# Mutating a minibinder against a DUF4402 domain-containing protein

The target is a DUF4402 domain-containing protein: MRETFYKGAQGNLSLHVASVMLAGLGVGASVTLSEQLPIGTQITGVRVLNDALGADSEITIRLSDKDNSKTSLIEVDTVSSGSTVVPVKPVYIGDNGPSDLELLSSGAGAATGEVTVQLEYRFKGY

The starting minibinder is: SMDDYEARAGTDNPDIVMTFKILRHLMRALMRTEREIRERPGGNAGELLRRIPMNMRAVMQVARDAAEGASVDELTRRIQPIAADLASIRAQQ

The two are predicted to dock like this:
Amino acid sequence: MRETFYKGAQGNLSLHVASVMLAGLGVGASVTLSEQLPIGTQITGVRVLNDALGADSEITIRLSDKDNSKTSLIEVDTVSSGSTVVPVKPVYIGDNGPSDLELLSSGAGAATGEVTVQLEYRFKGY
Amino acid sequence: SMDDYEARAGTDNPDIVMTFKILRHLMRALMRTEREIRERPGGNAGELLRRIPMNMRAVMQVARDAAEGASVDELTRRIQPIAADLASIRAQQ
């Protein structure tokens, strides 16, 4: 029982999970993992779980706002399967509206296989 | 050079910066593949070693196009055949 100190007023630490099965995502191409992460989201951590996605493959997980301005969260070498976690300085979604969560094929080889992204975040409100 | 083209293309656009990162990945992979073929040549080494410089020149042309203001979408379309040919070369070695 956690009655005495679980009750935060707001800003609970939460986990957002998005998965994709890539079918030869070409170098420089991207897919959207989640649309319109809301204003007030504060991202505090990123974990990527990946299959071996192919020779020379790499992926980049990033935010994209309405003006296509990009904020990189993590870059992962995906030649081997793995689990990669980075501590992230807090990234706020706020000044320019909601952001999409994107996966970019950023290596020298196409990417095929499954990727799961876990965002650790707090929602600080409007 | 690659650095000169990136400076001319503008380093305050994250898509252009990422494009040049990808171009450098491609160049490194091409150089590594060339070295592997020269160290352990197969029967088709001549053809593969001819294609490597063609792809290196294509990478540099994409960098030049970026410096001359080509859009990220156009640059991405030009990168994909280079990556595909590299994958083909590696499959044949």
């Amino acid at each position: 029982m956690r009655e005495t100190f679980y009750k935060g007023a707001q800003g609970n630490l939460s986990l957002h999970v998005a998965s994709v099965m890539l079918a030869g995502l070409g170098v420089g191409a991207s897919v959207t993992l989640s649309e319109q992460l809301p204003i007030g989201t504060q991202i505090t951590g990123v974990r990527v779980l990946n299959d071996a996605l192919g020779a020379d493959s790499e992926i980049t997980i990033r935010l994209s706002d309405k003006d296509n301005s990009k904020t990189s969260l993590i870059e992962v070498d995906t030649v081997s399967s793995g689990s990669t976690v980075v501590p992230v300085k807090p990234v706020y979604i706020g000044d320019n509206g909601p952001s999409d969560l994107e996966l970019l094929s950023s290596g020298a080889g196409a990417a095929t296989g499954e990727v799961t992204v876990q965002l650790e975040y707090r929602f600080k409100g409007y | 050079s690659m650095d000169d083209y990136e400076a001319r293309a503008g380093t305050d656009n994250p898509d252009i910066v990422m494009t040049f990162k990808i171009l450098r990945h491609l160049m490194r992979a091409l150089m590594r593949t060339e070295r592997e073929i020269r160290e352990r040549p197969g029967g088709n080494a001549g053809e593969l070693l001819r294609r490597i410089p063609m792809n290196m020149r294509a990478v540099m042309q994409v960098a030049r196009d970026a410096a001359e203001g080509a859009s990220v979408d156009e640059l991405t379309r030009r990168i994909q055949p280079i990556a595909a040919d590299l994958a083909s070369i590696r499959a044949q070695q």

All structures and binding effects described here come from computation, and none has been measured.

## 1. What happens when the binder changes I to M at position 22 and R to I at position 32?

This candidate is predicted to diminish binding sharply. In the binder's second helix, I22 rests against target S106 and R32 forms a salt bridge with target D56. Isoleucine cannot keep that charge pairing, but the candidate has no reliable modelled placement, so the cause is uncertain. The starting design remains the parent sequence.

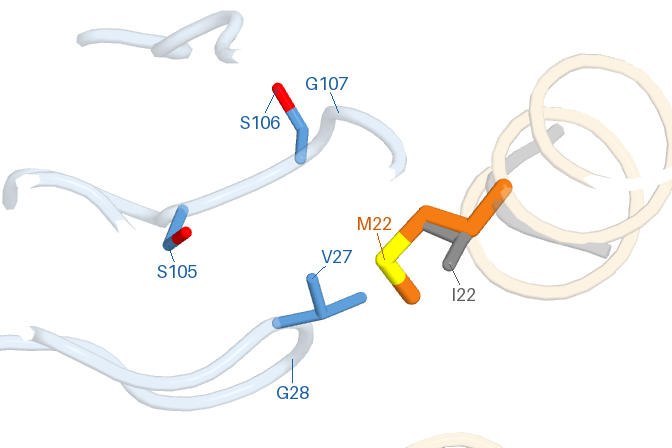
I to M at position 22, with the old side chain gray, the new one orange, and target residues including V27 and S106 blue. Dashes in these pictures mark polar contacts in a single prediction; only those that persist from model to model count as bonds in the text.

## 2. What about M to I at position 18 with I to V at position 79?

The pair is predicted to diminish binding and is dropped. Binder M18 touches target T60 and L104, whereas I18 reaches only L104. In the fourth helix, V79 keeps the contact I79 makes with target V27. Lost reach at position 18 is one plausible explanation.

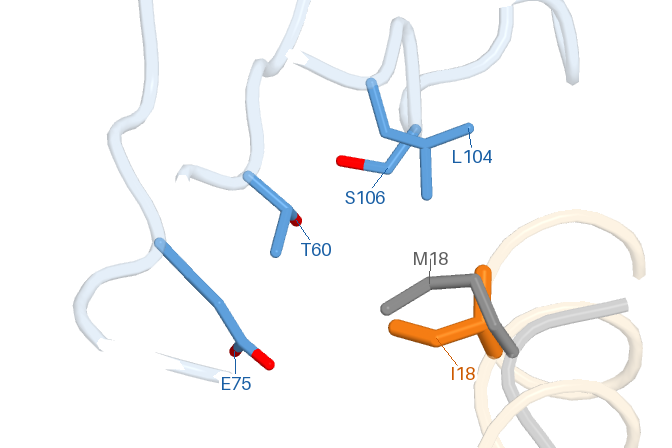
I to M's reverse, M to I at position 18, near target T60 and L104.

## 3. How do T to V at position 76 and L to K at position 86 fare?

Together they are predicted to boost binding, and both enter the parent sequence. Binder position 76 sits against target G28 either way. L86 only grazes target A108, while K86 packs against it, hydrogen-bonds to its backbone and forms a salt bridge with target D56. Lysine's length and charge seem suited to these loops, though neither mutation is tested alone.

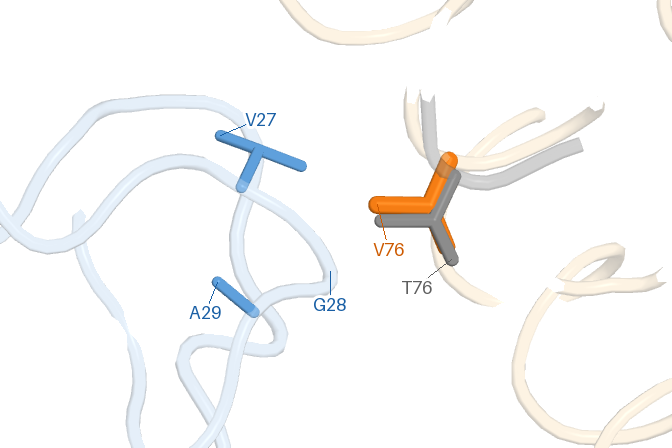
T to V at position 76, beside target V27, G28 and A29.

## 4. What follows from H to N at position 25 and V to W at position 76?

Predicted binding is greatly diminished, so the parent sequence stands. Binder N25 trades histidine's hydrogen bond with target E58 for one to the target's S106 backbone. W76 hardly meets target G28, and binder I79 loses target V27, suggesting that tryptophan's bulk disturbs the fourth helix's fit.

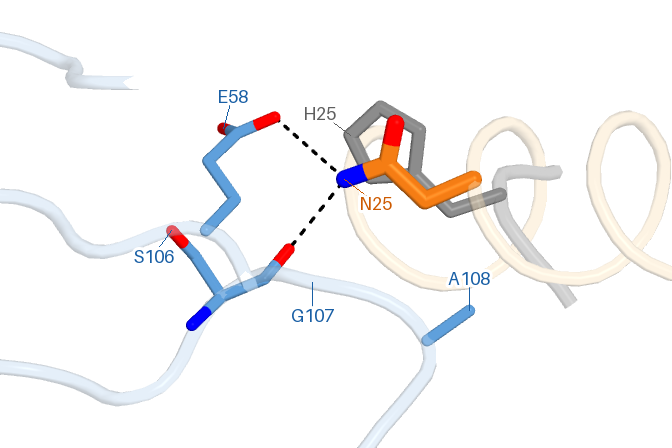
H to N at position 25, near target E58, S106 and G107.

## 5. What do D to K at position 15 and Q to M at position 80 do?

They are predicted to diminish binding severely, and neither is kept. The parent's D15 forms a salt bridge with target R62, and its Q80 hydrogen-bonds to the backbone of target V27. The candidate cannot be placed confidently, but lysine could repel R62, and methionine lacks glutamine's hydrogen-bonding amide.

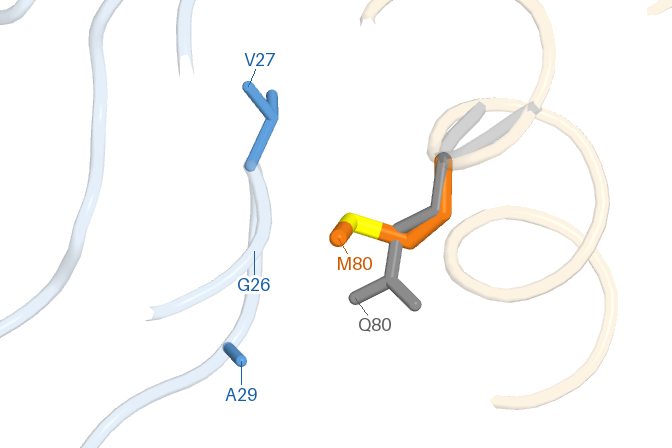
Q to M at position 80, overlaid on the parent's pose near target G26 and V27.

## 6. How about V to A at position 76 with Q to N at position 80?

This candidate is predicted to diminish binding strongly and is set aside. Binder A76 only brushes target V27 and G28, while N80 loses the hydrogen bond to target V27. Both side chains are smaller, and together they may fall short of this surface.

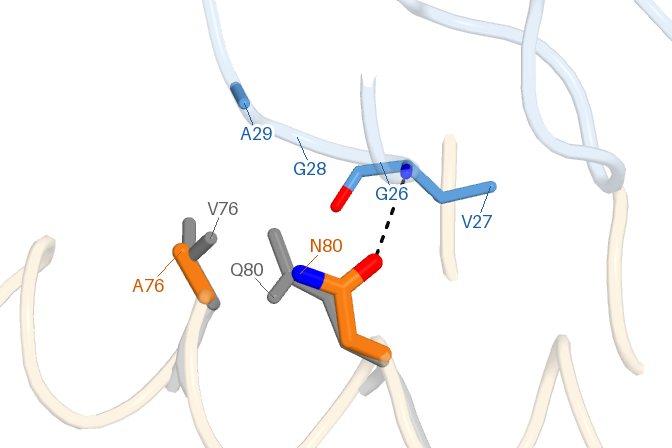
V to A at position 76 and Q to N at position 80, along target G26 to A29.

## 7. Does L to M at position 49 matter?

Predicted binding is essentially unchanged, and the parent sequence keeps leucine. This position lies in the binder's third helix, where neither side chain makes a lasting contact with the target.

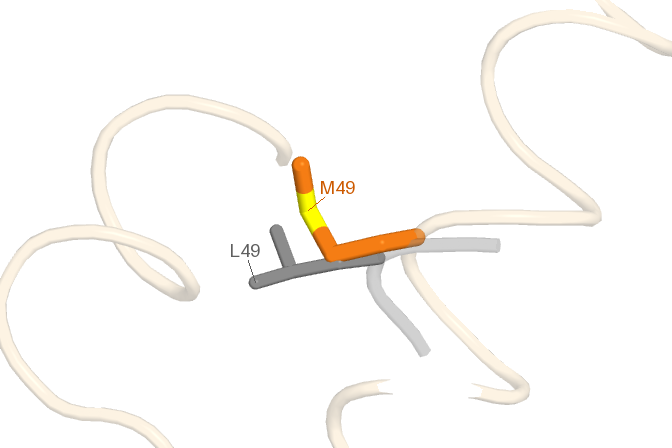
L to M at position 49, with no target residue close enough to show.

## 8. What comes of L to I at position 26 and Q to N at position 80?

The combination is predicted to diminish binding and is not retained. Binder I26 still meets target A108, and this time N80 preserves the hydrogen bond to target V27. The contacts do not explain the decline.

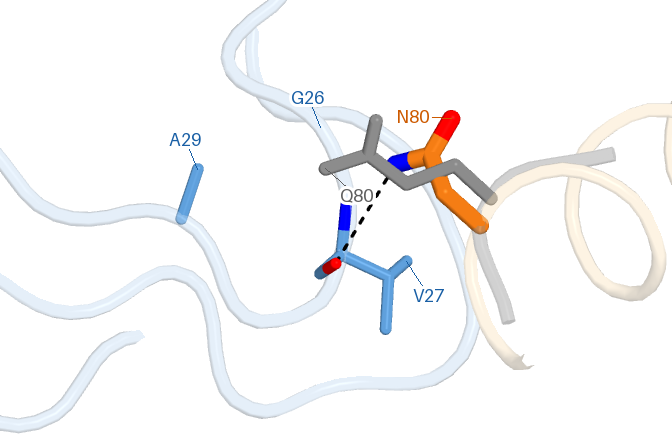
Q to N at position 80, near target G26, V27 and A29.

## 9. What is the effect of V to Y at position 76 and K to M at position 86?

Modelled binding diminishes, leaving the parent sequence in place. Binder Y76 still lies against target G28. M86 keeps lysine's packing with target A108 but loses both the backbone hydrogen bond and the salt bridge to target D56. That suggests a role for lysine's charged tip, although tyrosine may also contribute to the loss.

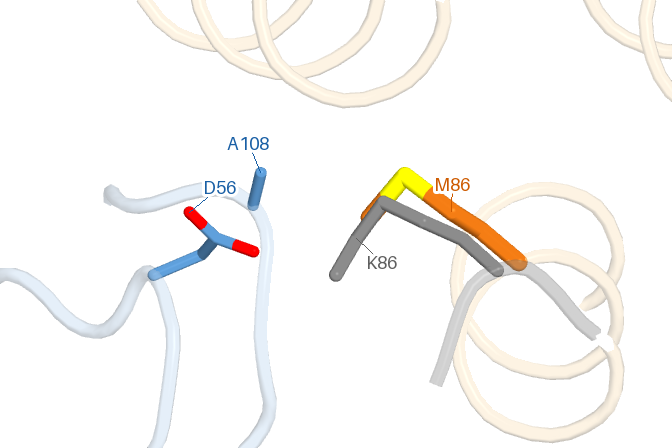
K to M at position 86, beside target D56 and A108.

## 10. How does I to M at position 22 fare alongside A to H at position 29?

These mutations are predicted to diminish binding greatly and are discarded. The parent's I22 packs against target S106, while its A29 just skims target D56 and A108. Histidine might crowd those loops, but no dependable bound arrangement emerges to show it.

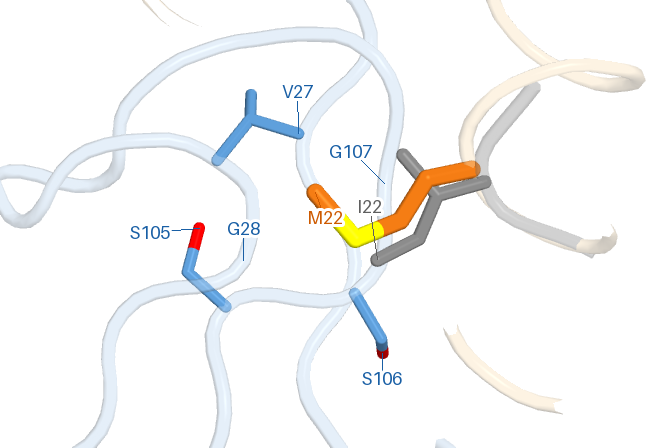
I to M at position 22, overlaid on the parent's pose near target V27 and S106.

## 11. What about I to A at position 22 and Q to F at position 80?

Predicted binding diminishes steeply, so neither carries forward. Alanine removes much of the side chain that meets target S106, and phenylalanine cannot reproduce glutamine's hydrogen bond to target V27. Either could matter, but the candidate's placement is too uncertain to tell.

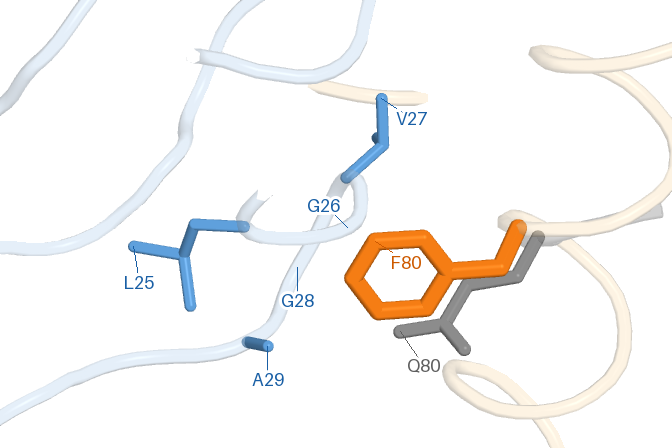
Q to F at position 80, overlaid on the parent's pose along target L25 to A29.

## 12. What does I to L at position 22 do alone?

It is predicted to diminish binding sharply, and isoleucine stays. Binder L22 keeps target S106 and adds target V27, so lost contacts are not the explanation. Leucine matches isoleucine in size but branches farther from the backbone, suggesting that this site is sensitive to shape.

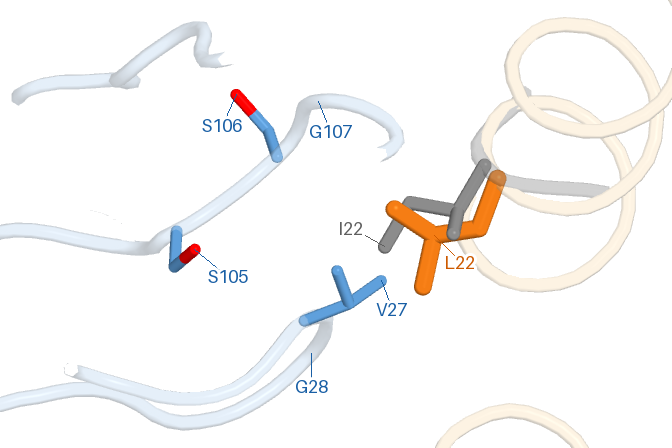
I to L at position 22, near target V27 and S106.

## 13. How does M to N at position 18 turn out?

The mutation is predicted to diminish binding and is left behind. Like isoleucine before it, asparagine touches target L104 but misses target T60. Both results fit the idea that methionine's long, flexible side chain usefully spans these strand residues.

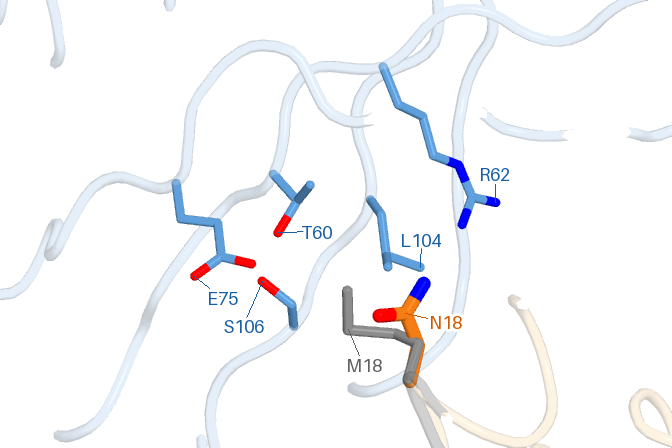
M to N at position 18, near target T60, R62 and L104.

## 14. What happens with D to Y at position 15 and I to T at position 22?

Expected binding is heavily diminished, and the parent sequence is unchanged. The binder adopts a different pose. Its position 15 leaves target R62 for a patch including Y121 and F123, while position 22 leaves target S106 for H16 and V17. These new contacts apparently fail to compensate for the original arrangement.

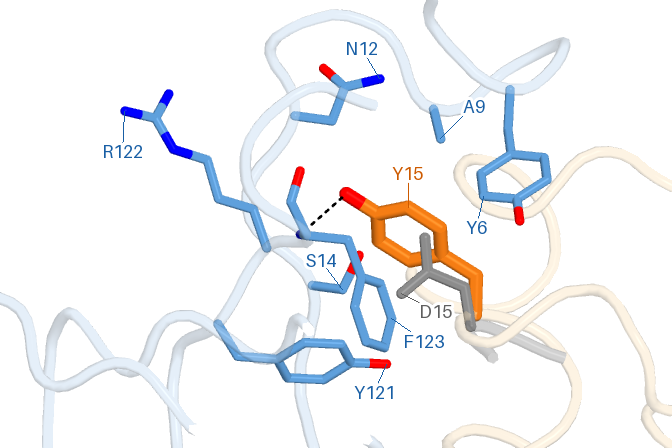
D to Y at position 15, with the old binder overlaid on the new pose near target A9, S14, Y121 and F123.

## 15. What comes of H to K at position 25?

This mutation is predicted to boost binding and joins the parent sequence. Binder H25 hydrogen-bonds to target E58 and touches target G107. K25 keeps the G107 contact, packs and forms a salt bridge with E58, and hydrogen-bonds to the target's S106 backbone. A long, positive side chain seems able to serve both the acidic strand residue and the nearby loop. Binder Q80 also gains contact with target G26.

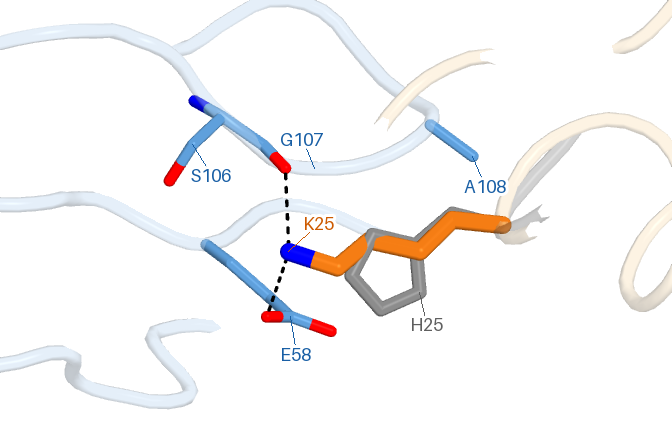
H to K at position 25, beside target E58, S106 and G107.

## 16. How do L to V at position 26 and A to P at position 83 fare?

They are predicted to diminish binding by a wide margin, and both are dropped. Binder V26 retains target A108, but P83 loses alanine's contact with target V27. The salt bridges from binder D15 and K86 disappear too, although binder D85 now touches target A55. Proline may distort the fourth helix and shift the wider interface.

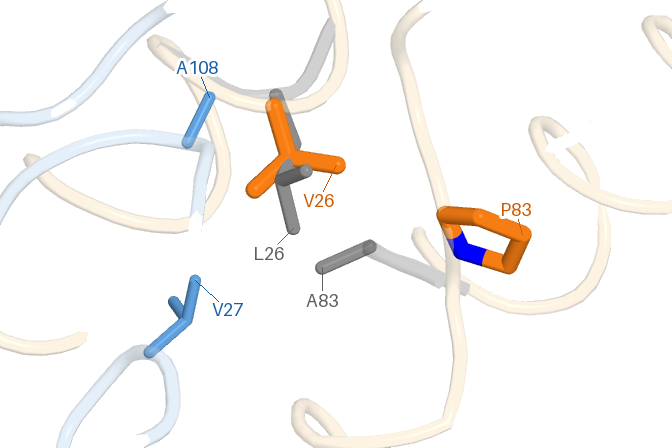
L to V at position 26 and A to P at position 83, with target V27 and A108.

## 17. What follows from P to E at position 14 and R to Q at position 90?

The pair is predicted to boost binding, and both are kept. Binder E14 rests against target K70 as proline does, perhaps with added charge attraction, though no salt bridge appears. The parent's R90 only grazes target A55 and D56, whereas Q90 hydrogen-bonds to D56. Either mutation, or both, could account for the gain.

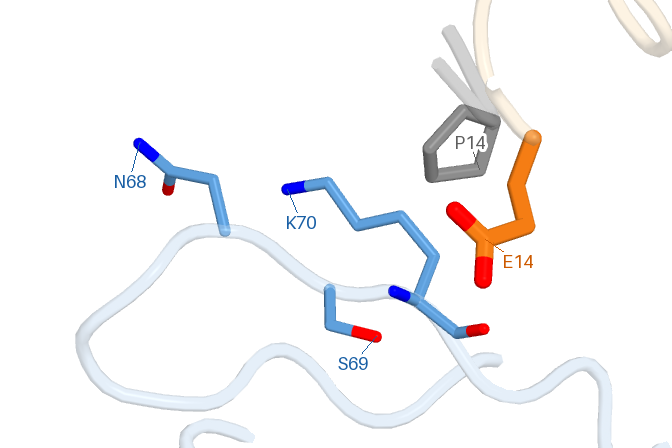
P to E at position 14, near target N68, S69 and K70.

## What does this target want from a binder?

The best design is candidate 17, predicted to bind far better than the start: SMDDYEARAGTDNEDIVMTFKILRKLMRALMRTEREIRERPGGNAGELLRRIPMNMRAVMQVARDAAEGASVDELVRRIQPIAADKASIQAQQ

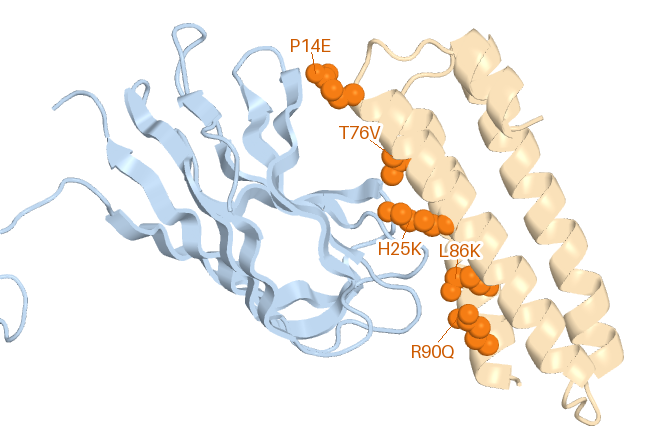
The final complex, with the target pale blue, the binder pale orange and side chains that differ from the start as orange spheres.

This binder carries five new residues, E14, K25, V76, K86 and Q90, and meets the target through its second and fourth helices.

The predictions favor complementary charges: acidic D15 facing target R62, and basic K21 facing target E75, K25 facing target E58, and R32 and K86 facing target D56. They also favor polar side chains with reach. Binder K25, Q80 and K86 all hydrogen-bond to the target's backbone, and Q90 to target D56.

For packing, the models favor a long methionine at binder position 18, across target T60 and L104, and isoleucine at position 22, against target S106. Binder L26 covers target A108, while the compact, nonpolar V76, I79 and A83 line target V27 and G28.

The clearest things to avoid are replacing I22, even with leucine, and shortening M18. Paired mutations suggest, less directly, that the predictions also disfavor losing the charge at position 15 or 86, replacing Q80, putting alanine or an aromatic ring at position 76, and introducing proline at position 83.